Biochemist: The starting design is an 83-residue minibinder against a DUF5071 domain-containing protein from Gammaproteobacteria.

The target sequence is: MKKQQSGCGSGSVKGFSTGSLYGIYTMRLVPVDKFDDEACENMMAASNEDLVPYIDDLLECLQDLNWPIAGPVSERLSTLGVELVKPVLDVLNSDDDVWKYWIVSHFLYQVEKEVFQLCRFKLNSIKLHPTKGEVEEEVHDVVCELLLARKTA

The starting binder is: MKKTLSEKLKEALKEMKEGDLSDEEKKEKMREAQNLFLSSGKTRKSIKAFIELLEYILKNVKLTPKERRRIEKRIKRLKEVLK

Structure prediction before any mutation:
């Protein structure tokens, strides 16, 4: 016998719905700091569909690949498809040359071929016309290396 | 029994110190350790182990001025992560 009260609009409803408010709050997918292993583990276990809304937030974890959670985040995020293209291009078009360095030297080696090919035009632009910051932070160097390593077949 | 990242980095350093490796072989081993480190989940212990490996290279391996500056910059940034 259920112990619900006759004002039971609350208790009984909660008992019948697993998609309730509690389901929404049971999984954090975005690390809150460089040591947030719990969210990182949740993110690694989540489906690609569940991660798509958080691509921008997860790319922010790649601002320094020396961070404890950055390696696993990079590897897991890299299995997504063309949904990565716009967020990656936004980083490559930004003024954050250190973030560009890590995206080019690490993340873009891991992404699928279709994603890489859709970013190639921007990588070629950096190769041919690097900004001063892109030279100083070695972004130009790592772009040239990446384009050689991932040449079209 | 699977080795942790810290254990793998300490083993790499031990091989550099005790092995009969040339300076170029030590630099290659450093590059392999760096690739492993960047791809892995890290702890404070593994960050400290990688700093120790890099400090060994600075002290014991012949480096160009550019190579030295790059390693010094990496150590500084790793110490900042520990703060």
């Amino acid at each position: 016998m259920k112990k619900q009260q006759s004002g039971c609009g609350s208790g009984s409803v909660k008992g019948f719905s697993t998609g309730s408010l509690y389901g929404i709050y049971t999984m954090r997918l975005v690390p809150v700091d460089k040591f947030d292993d719990e969210a990182c583990e949740n993110m690694m276990a989540a489906s690609n569909e569940d991660l798509v809304p958080y691509i921008d937030d997860l790319l922010e974890c790649l601002q320094d690949l020396n961070w404890p959670i950055a390696g696993p985040v990079s590897e897991r995020l890299s299995t997504l498809g063309v949904e990565l293209v716009k967020p990656v291009l936004d980083v490559l078009n930004s003024d954050d040359d250190v973030w560009k360095y890590w995206i080019v030297s690490h993340f873009l080696y891991q992404v699928e071929k279709e994603v890489f090919q859709l970013c190639r035009f921007k990588l070629n632009s950096i190769k041919l016309h690097p900004t001063k910051g892109e030279v100083e932070e070695e972004v130009h160097d790592v772009v040239c290396e990446l384009l050689l390593a991932r040449k079209t077949a | 029994m699977k080795k942790t990242l810290s254990e793998k980095l300490k083993e790499a350093l031990k091989e550099m110190k005790e092995g009969d490796l040339s300076d170029e072989e030590k630099k290659e081993k450093m590059r392999e350790a760096q690739n492993l480190f960047l791809s892995s989940g890290k702890t404070r212990k593994s960050i400290k182990a990688f700093i120790e490996l890099l400090e060994y290279i600075l002290k014991n391996v012949k480096l160009t001025p550019k190579e030295r500056r790059r390693i010094e910059k990496r150590i500084k940034r790793l110490k900042e992560v520990l703060k």

How does it sit on the target?

Structural biologist: All the structures and binding outcomes here come from a prediction model, with nothing measured experimentally. The binder gathers around the target loop from Leu65 to Pro68. Binder Lys42, itself in a loop, hydrogen bonds to the backbone of target Leu65 and Trp67, lies against Asn66 and Pro68, and shares a main-chain hydrogen bond with Pro68.

Binder Phe37 in helix 2, with Leu78 and Val81 in helix 4, surrounds target Asn66. Binder Leu38 meets target Leu65 and Trp102, while binder Arg70 and Lys73 form salt bridges with target Glu138 and Glu137, respectively.

Biochemist: The first candidate combines I47V, R74A and R77Q. What happens?

Structural biologist: All three original residues graze target Asn66, with Ile47 also near target Pro68, Arg74 near Trp102, and Arg77 near Val98 and Glu137. Predicted binding is far weaker, and the model finds no reliable placement. Such light contacts don't readily explain so large a loss.

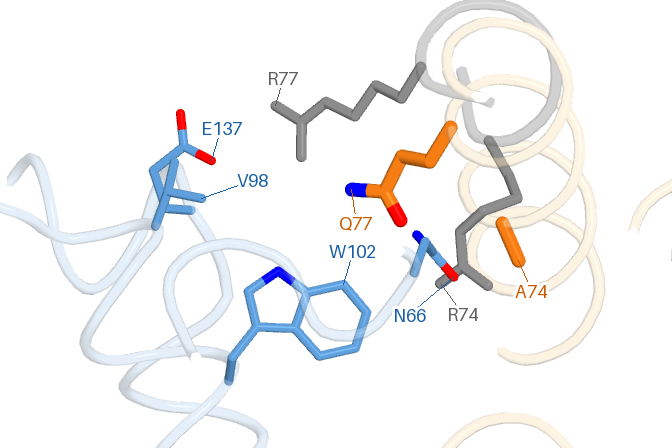
R77Q and R74A near target Asn66, Val98, Trp102 and Glu137, with old side chains gray, new ones orange and target residues blue. Throughout, dashed lines are the polar contacts of just the one model drawn; the text goes by what most predictions agree on, which may be fewer bonds.

Biochemist: What about K42P alone?

Structural biologist: It replaces the lysine bonded to the target loop's backbone. The candidate is much less likely to bind, by the model, and its position is uncertain. Proline has neither a side-chain amine nor a backbone NH, so it probably cannot sustain that hydrogen bonding.

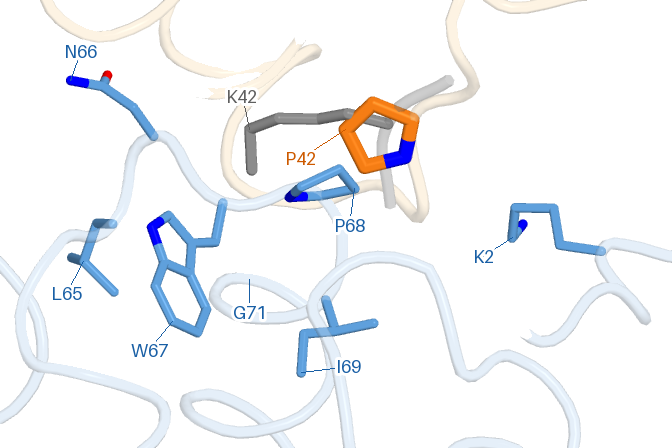
K42P beside target Leu65, Asn66, Trp67 and Pro68.

Biochemist: And F37Y, R74P and E80M together?

Structural biologist: Binder Phe37 rests on target Asn66, Arg74 skims target Asn66 and Trp102, and Glu80 just reaches target Lys34. The set is predicted to impair binding severely, leaving no dependable pose. Proline may disrupt helix 4, though its effect isn't isolated.

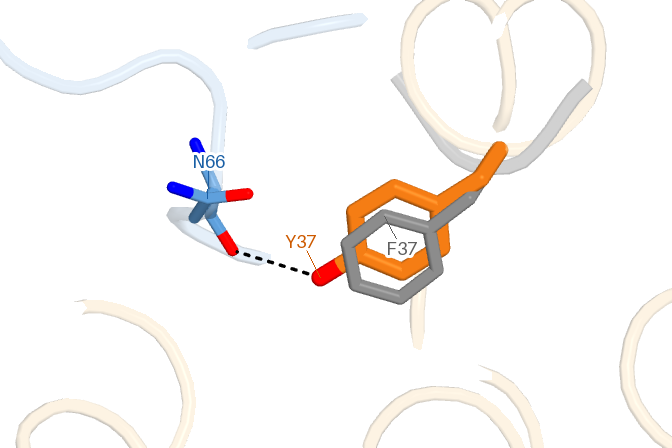
F37Y next to target Asn66.

Biochemist: How does K42S fare?

Structural biologist: Again the lysine reaching the backbone of target Leu65 and Trp67 goes. Predicted binding is much weaker, with no settled interface. Serine can hydrogen bond, but is probably too short to span the gap or cover target Pro68.

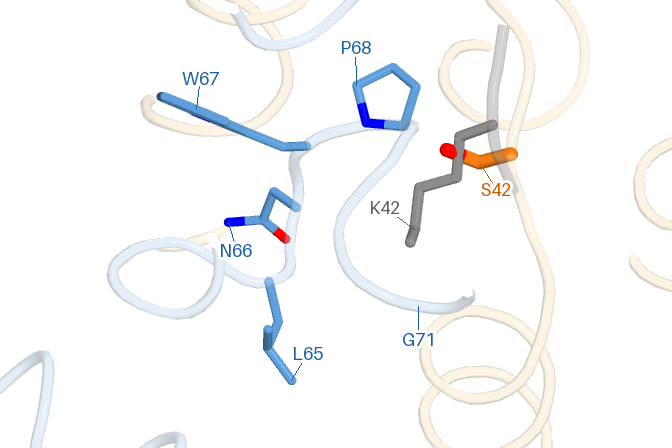
K42S with target Leu65, Asn66, Trp67 and Pro68.

Biochemist: Suppose K42L comes with R44Q and R70E?

Structural biologist: Binder Lys42 holds the target loop, Arg44 leans on target Phe35, and Arg70 pairs with target Glu138. By the model, this candidate is far less likely to bind, and it cannot be placed with confidence. Leucine lacks the amine and the new glutamate would face a like charge, so either could contribute.

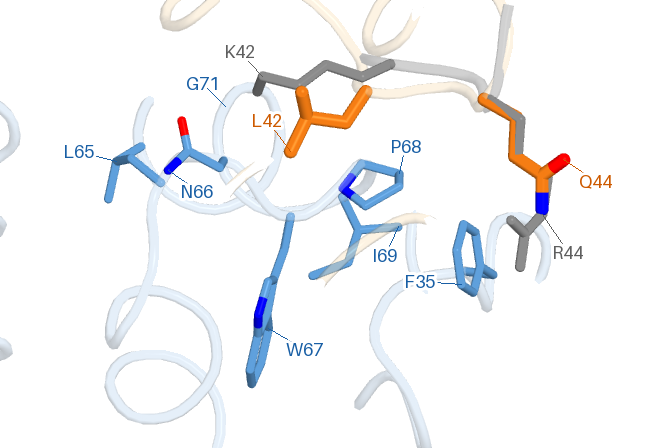
K42L and R44Q overlaid on the earlier pose, near target Phe35 and Leu65 through Pro68.

Biochemist: What do S39A, I47P and E80L do?

Structural biologist: The old contacts are faint: binder Ser39 with target Gly71, Pro72 and His106, Ile47 with target Asn66 and Pro68, and Glu80 with target Lys34. The edits are predicted to impair binding greatly. No clear pose emerges, and proline within helix 3 is a plausible cause.

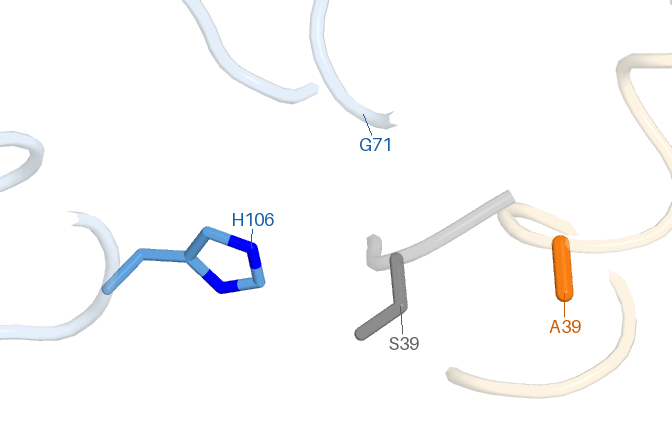
S39A overlaid on the earlier pose, beside target Gly71 and His106.

Biochemist: And R44W by itself?

Structural biologist: Arg44, in binder helix 3, lies against target Phe35. Predicted binding is weaker. Tryptophan keeps that contact, so the reason is unclear, although arginine's charge or flexibility may suit the site better.

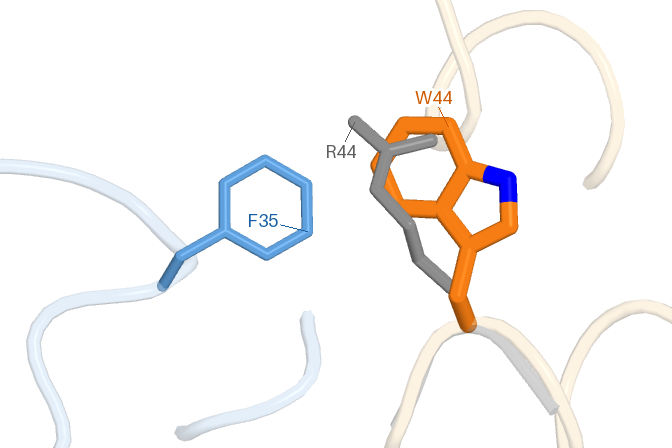
R44W against target Phe35.

Biochemist: What comes of R74K, L78M and V81I, all in helix 4?

Structural biologist: Binder Arg74 brushes target Asn66 and Trp102, Leu78 and Val81 press on Asn66, and Val81 also makes a backbone hydrogen bond with target Lys34. The candidate is less likely to bind, by the model. Lys74 has no lasting contact and Met78 stays on Asn66. Ile81 adds target Phe35 and Trp67 but loses the hydrogen bond, perhaps a poor exchange.

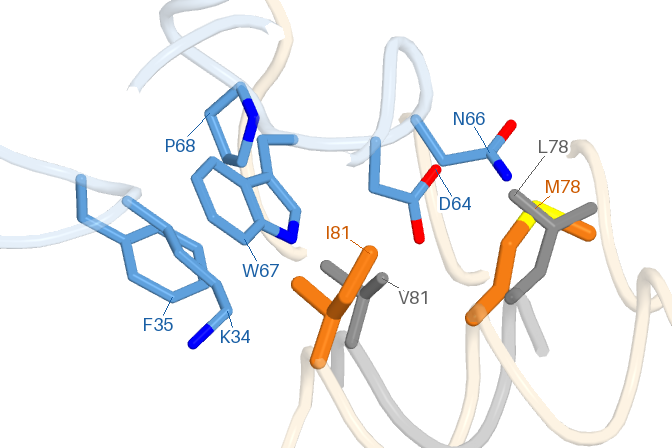
V81I and L78M among target Lys34, Phe35, Asn66 and Trp67.

Biochemist: How about F37L, K42L and R74E?

Structural biologist: All three original residues meet target Asn66, Arg74 only lightly, and Lys42 bonds to the neighboring backbone. Predicted binding is far weaker, without a trustworthy pose. Losing Lys42 could be enough, judging from its single edits.

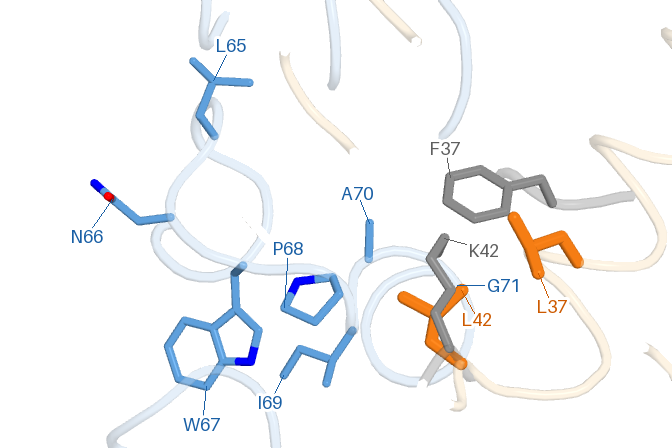
K42L and F37L by target Leu65, Asn66, Trp67 and Pro68.

Biochemist: What does A49I do?

Structural biologist: Ala49, in binder helix 3, has no persistent contact with the target. The edit is predicted to improve binding, giving the best design so far, and is carried forward. Isoleucine makes no steady contact either. It might stabilize the binder's own fold, but the interface doesn't explain the gain.

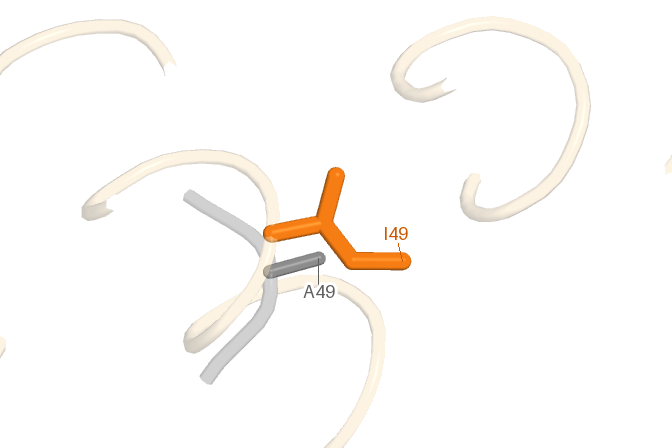
A49I, with no target residue close enough to draw.

Biochemist: On that background, what about L78G?

Structural biologist: Binder Leu78 sits against target Asn66. Predicted binding is weaker than for the best design so far. Glycine hardly reaches Asn66, and binder Lys42 loses its hydrogen bond to target Trp67, suggesting that leucine helps seat the whole target loop.

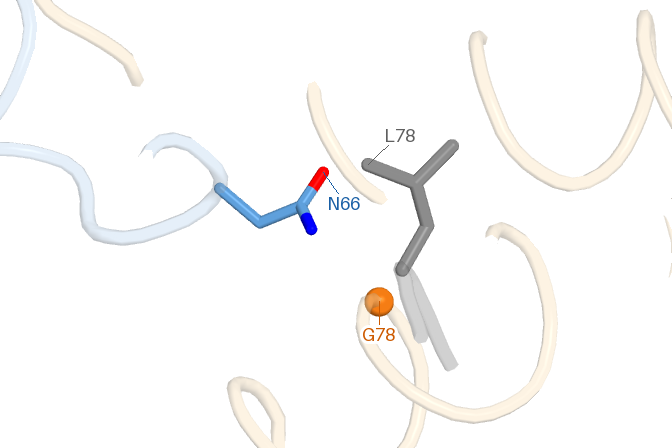
L78G beside target Asn66.

Biochemist: And K42R?

Structural biologist: It swaps the lysine bonded to target Leu65 and Trp67 for another positive residue. The model makes this candidate much less likely to bind and gives it no reliable position. Charge alone appears insufficient, and arginine's broad, flat tip may not fit where lysine's compact amine does.

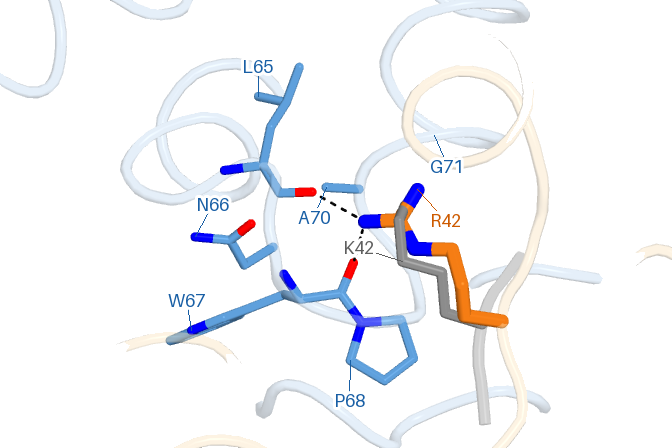
K42R near target Leu65, Asn66, Trp67 and Pro68.

Biochemist: What happens with F37Y, R44P and K73Y?

Structural biologist: Binder Phe37 contacts target Asn66, Arg44 now only grazes target Phe35, and Lys73 pairs with target Glu137. Together the edits are predicted to impair binding sharply, and the pose is unresolved. Removing the salt bridge, putting proline in helix 3 or adding a hydroxyl near Asn66 could each matter.

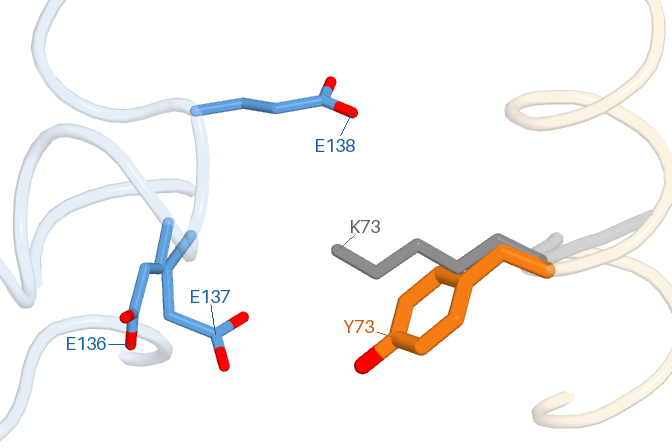
K73Y overlaid on the earlier pose, near target Glu136, Glu137 and Glu138.

Biochemist: And F37V alone?

Structural biologist: The ring of binder Phe37 lies on target Asn66. With valine, predicted binding is weaker. The smaller side chain has no steady target contact, probably for lack of reach, and new packing between binder Arg70 and target Glu138 apparently doesn't compensate.

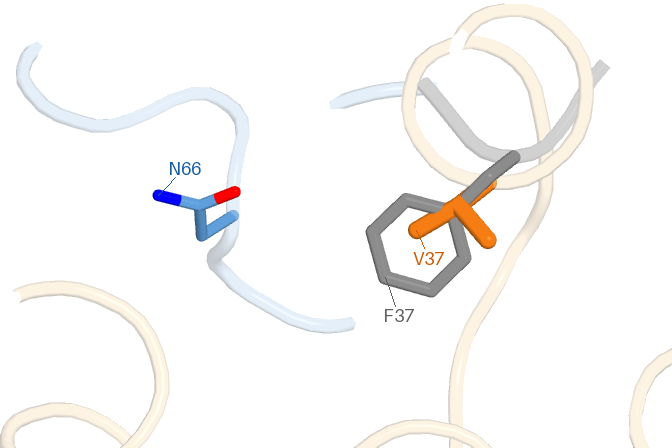
F37V next to target Asn66.

Biochemist: What about three tyrosines, L38Y, R44Y and K66Y?

Structural biologist: Binder Leu38 nestles against target Leu65 and Trp102, Arg44 skims target Phe35, and binder Lys66 forms a salt bridge with target Asp141. This candidate is far less likely to bind, by the model, with no convincing placement. Crowding at the leucine's site or the missing charge pair might be responsible.

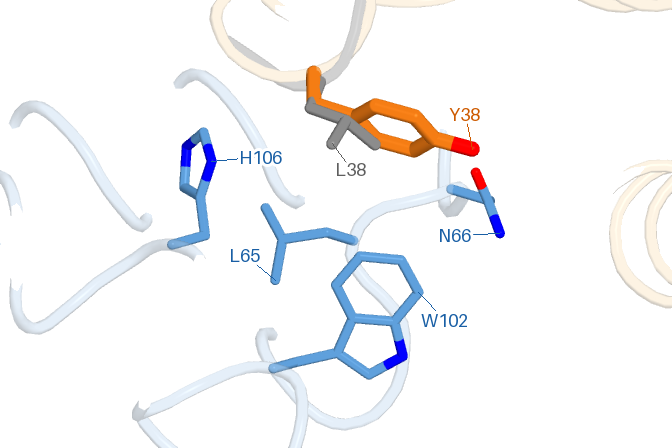
L38Y overlaid on the earlier pose, among target Leu65, Asn66, Trp102 and His106.

Biochemist: How do K2P, S6T and G41K fare?

Structural biologist: Binder Lys2 and Ser6 have no regular target contact, while Gly41, in the binder's loop, brushes target Pro68 and Pro72. Predicted binding is stronger, and all three edits join the best design so far. Lys41 lies against target Asp37 and Pro72 and forms salt bridges with target Asp37 and Glu41, while Pro2 and Thr6 stay off the interface.

Binder Phe37 loses its packing on target Asn66, and binder Arg77 loses a salt bridge it had acquired with target Glu137. The new charge pairs plausibly outweigh that, though G41K isn't tested alone.

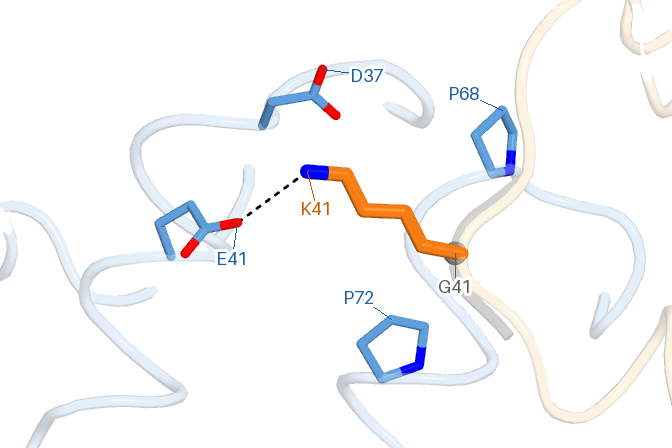
G41K with target Asp37, Glu41, Pro68 and Pro72.

Biochemist: From there, what do K29A, K42P and V81A do?

Structural biologist: Binder Lys29 has no stable target partner, Lys42 still grips the target loop, and Val81 meets target Lys34 and Asn66. The combination is predicted to impair binding heavily, with no credible pose. That echoes K42P alone and suggests that binder Lys41 cannot stand in for its neighbor.

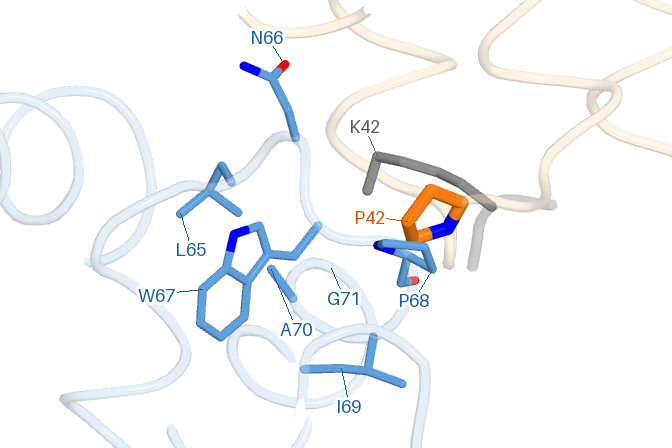
K42P overlaid on the earlier pose, beside target Leu65 through Pro68.

Biochemist: And R44Y, R74L and V81P?

Structural biologist: Binder Arg44 rests on target Phe35, Arg74 grazes target Asn66, Tyr101 and Trp102, and Val81 has its backbone hydrogen bond with target Lys34. Predicted binding is much weaker. Tyr44 leaves Phe35, Leu74 only skims Trp102, and Pro81 scarcely reaches Lys34 and Asn66.

Binder Lys42 also loses its bond to target Trp67 and its packing on Pro68. Binder Leu38 and Ser39 gain contacts with target His106, and Lys73 with target Glu136, so the binder may be shifting away from the central loop.

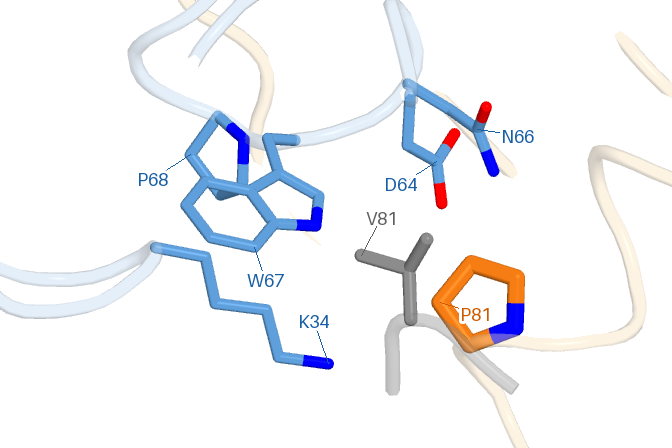
V81P near target Lys34, Asn66, Trp67 and Pro68.

Biochemist: What about Q34R, S46D and K48E?

Structural biologist: None of binder Gln34, Ser46 and Lys48 touches the target consistently. The candidate is more likely to bind, by the model, so these edits are kept. Arg34 lightly meets target Tyr101 and Trp102, Asp46 and Glu48 make no steady contact, and binder Arg77 regains its salt bridge with target Glu137. The benefit may be indirect, and no single edit can be credited.

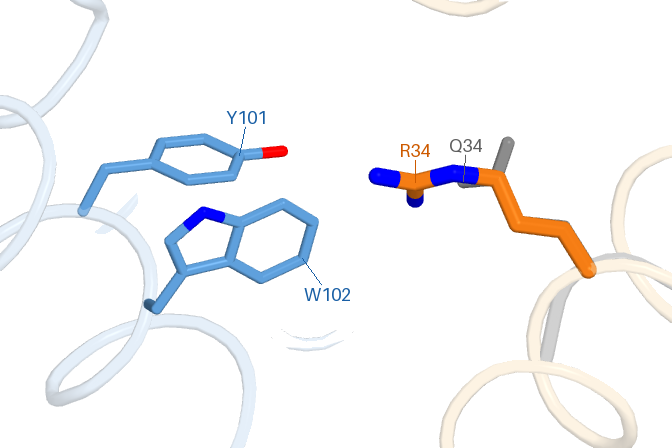
Q34R beside target Tyr101 and Trp102.

Biochemist: Which design is best overall?

Structural biologist: That one, carrying K2P, S6T, Q34R, G41K, S46D, K48E and A49I. Its predicted binding is far stronger than the starting design's, and its interface is modelled with confidence.

Its sequence is: MPKTLTEKLKEALKEMKEGDLSDEEKKEKMREARNLFLSSKKTRKDIEIFIELLEYILKNVKLTPKERRRIEKRIKRLKEVLK

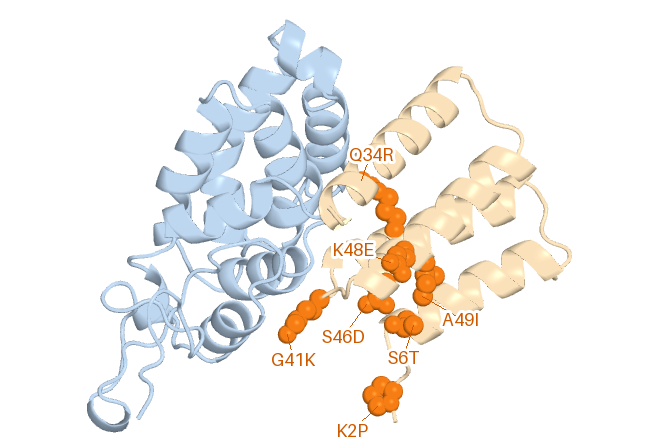
The final complex, with the target pale blue, the binder pale orange and side chains that differ from the start as orange spheres.

Biochemist: So what does this target want from a binder?

Structural biologist: Above all, the predictions favor lysine at binder position 42, hydrogen bonding to the backbone of the target's Leu65 to Pro68 loop. Proline, serine and even arginine each greatly weaken predicted binding there. Around it they favor nonpolar packing: binder Phe37 and Leu78 on target Asn66, Leu38 on target Leu65 and Trp102, Ile47 on target Pro68, and Val81 on target Asn66 and Trp67, with its backbone bond to target Lys34.

Farther out, they favor positive side chains facing the target's acids, pairing binder Lys41 with Glu41, Lys66 with Asp141, Arg70 with Glu138, and Lys73 and Arg77 with Glu137, although none of these pairs is tested alone. Binder Arg44 is preferred to tryptophan against target Phe35, and binder Ile49 is predicted to help without steady target contact.

The predictions argue against replacing Lys42, shrinking Phe37 or Leu78 and, on the evidence of combined edits only, putting proline into the binder's helices or removing the positive charges that meet those acids.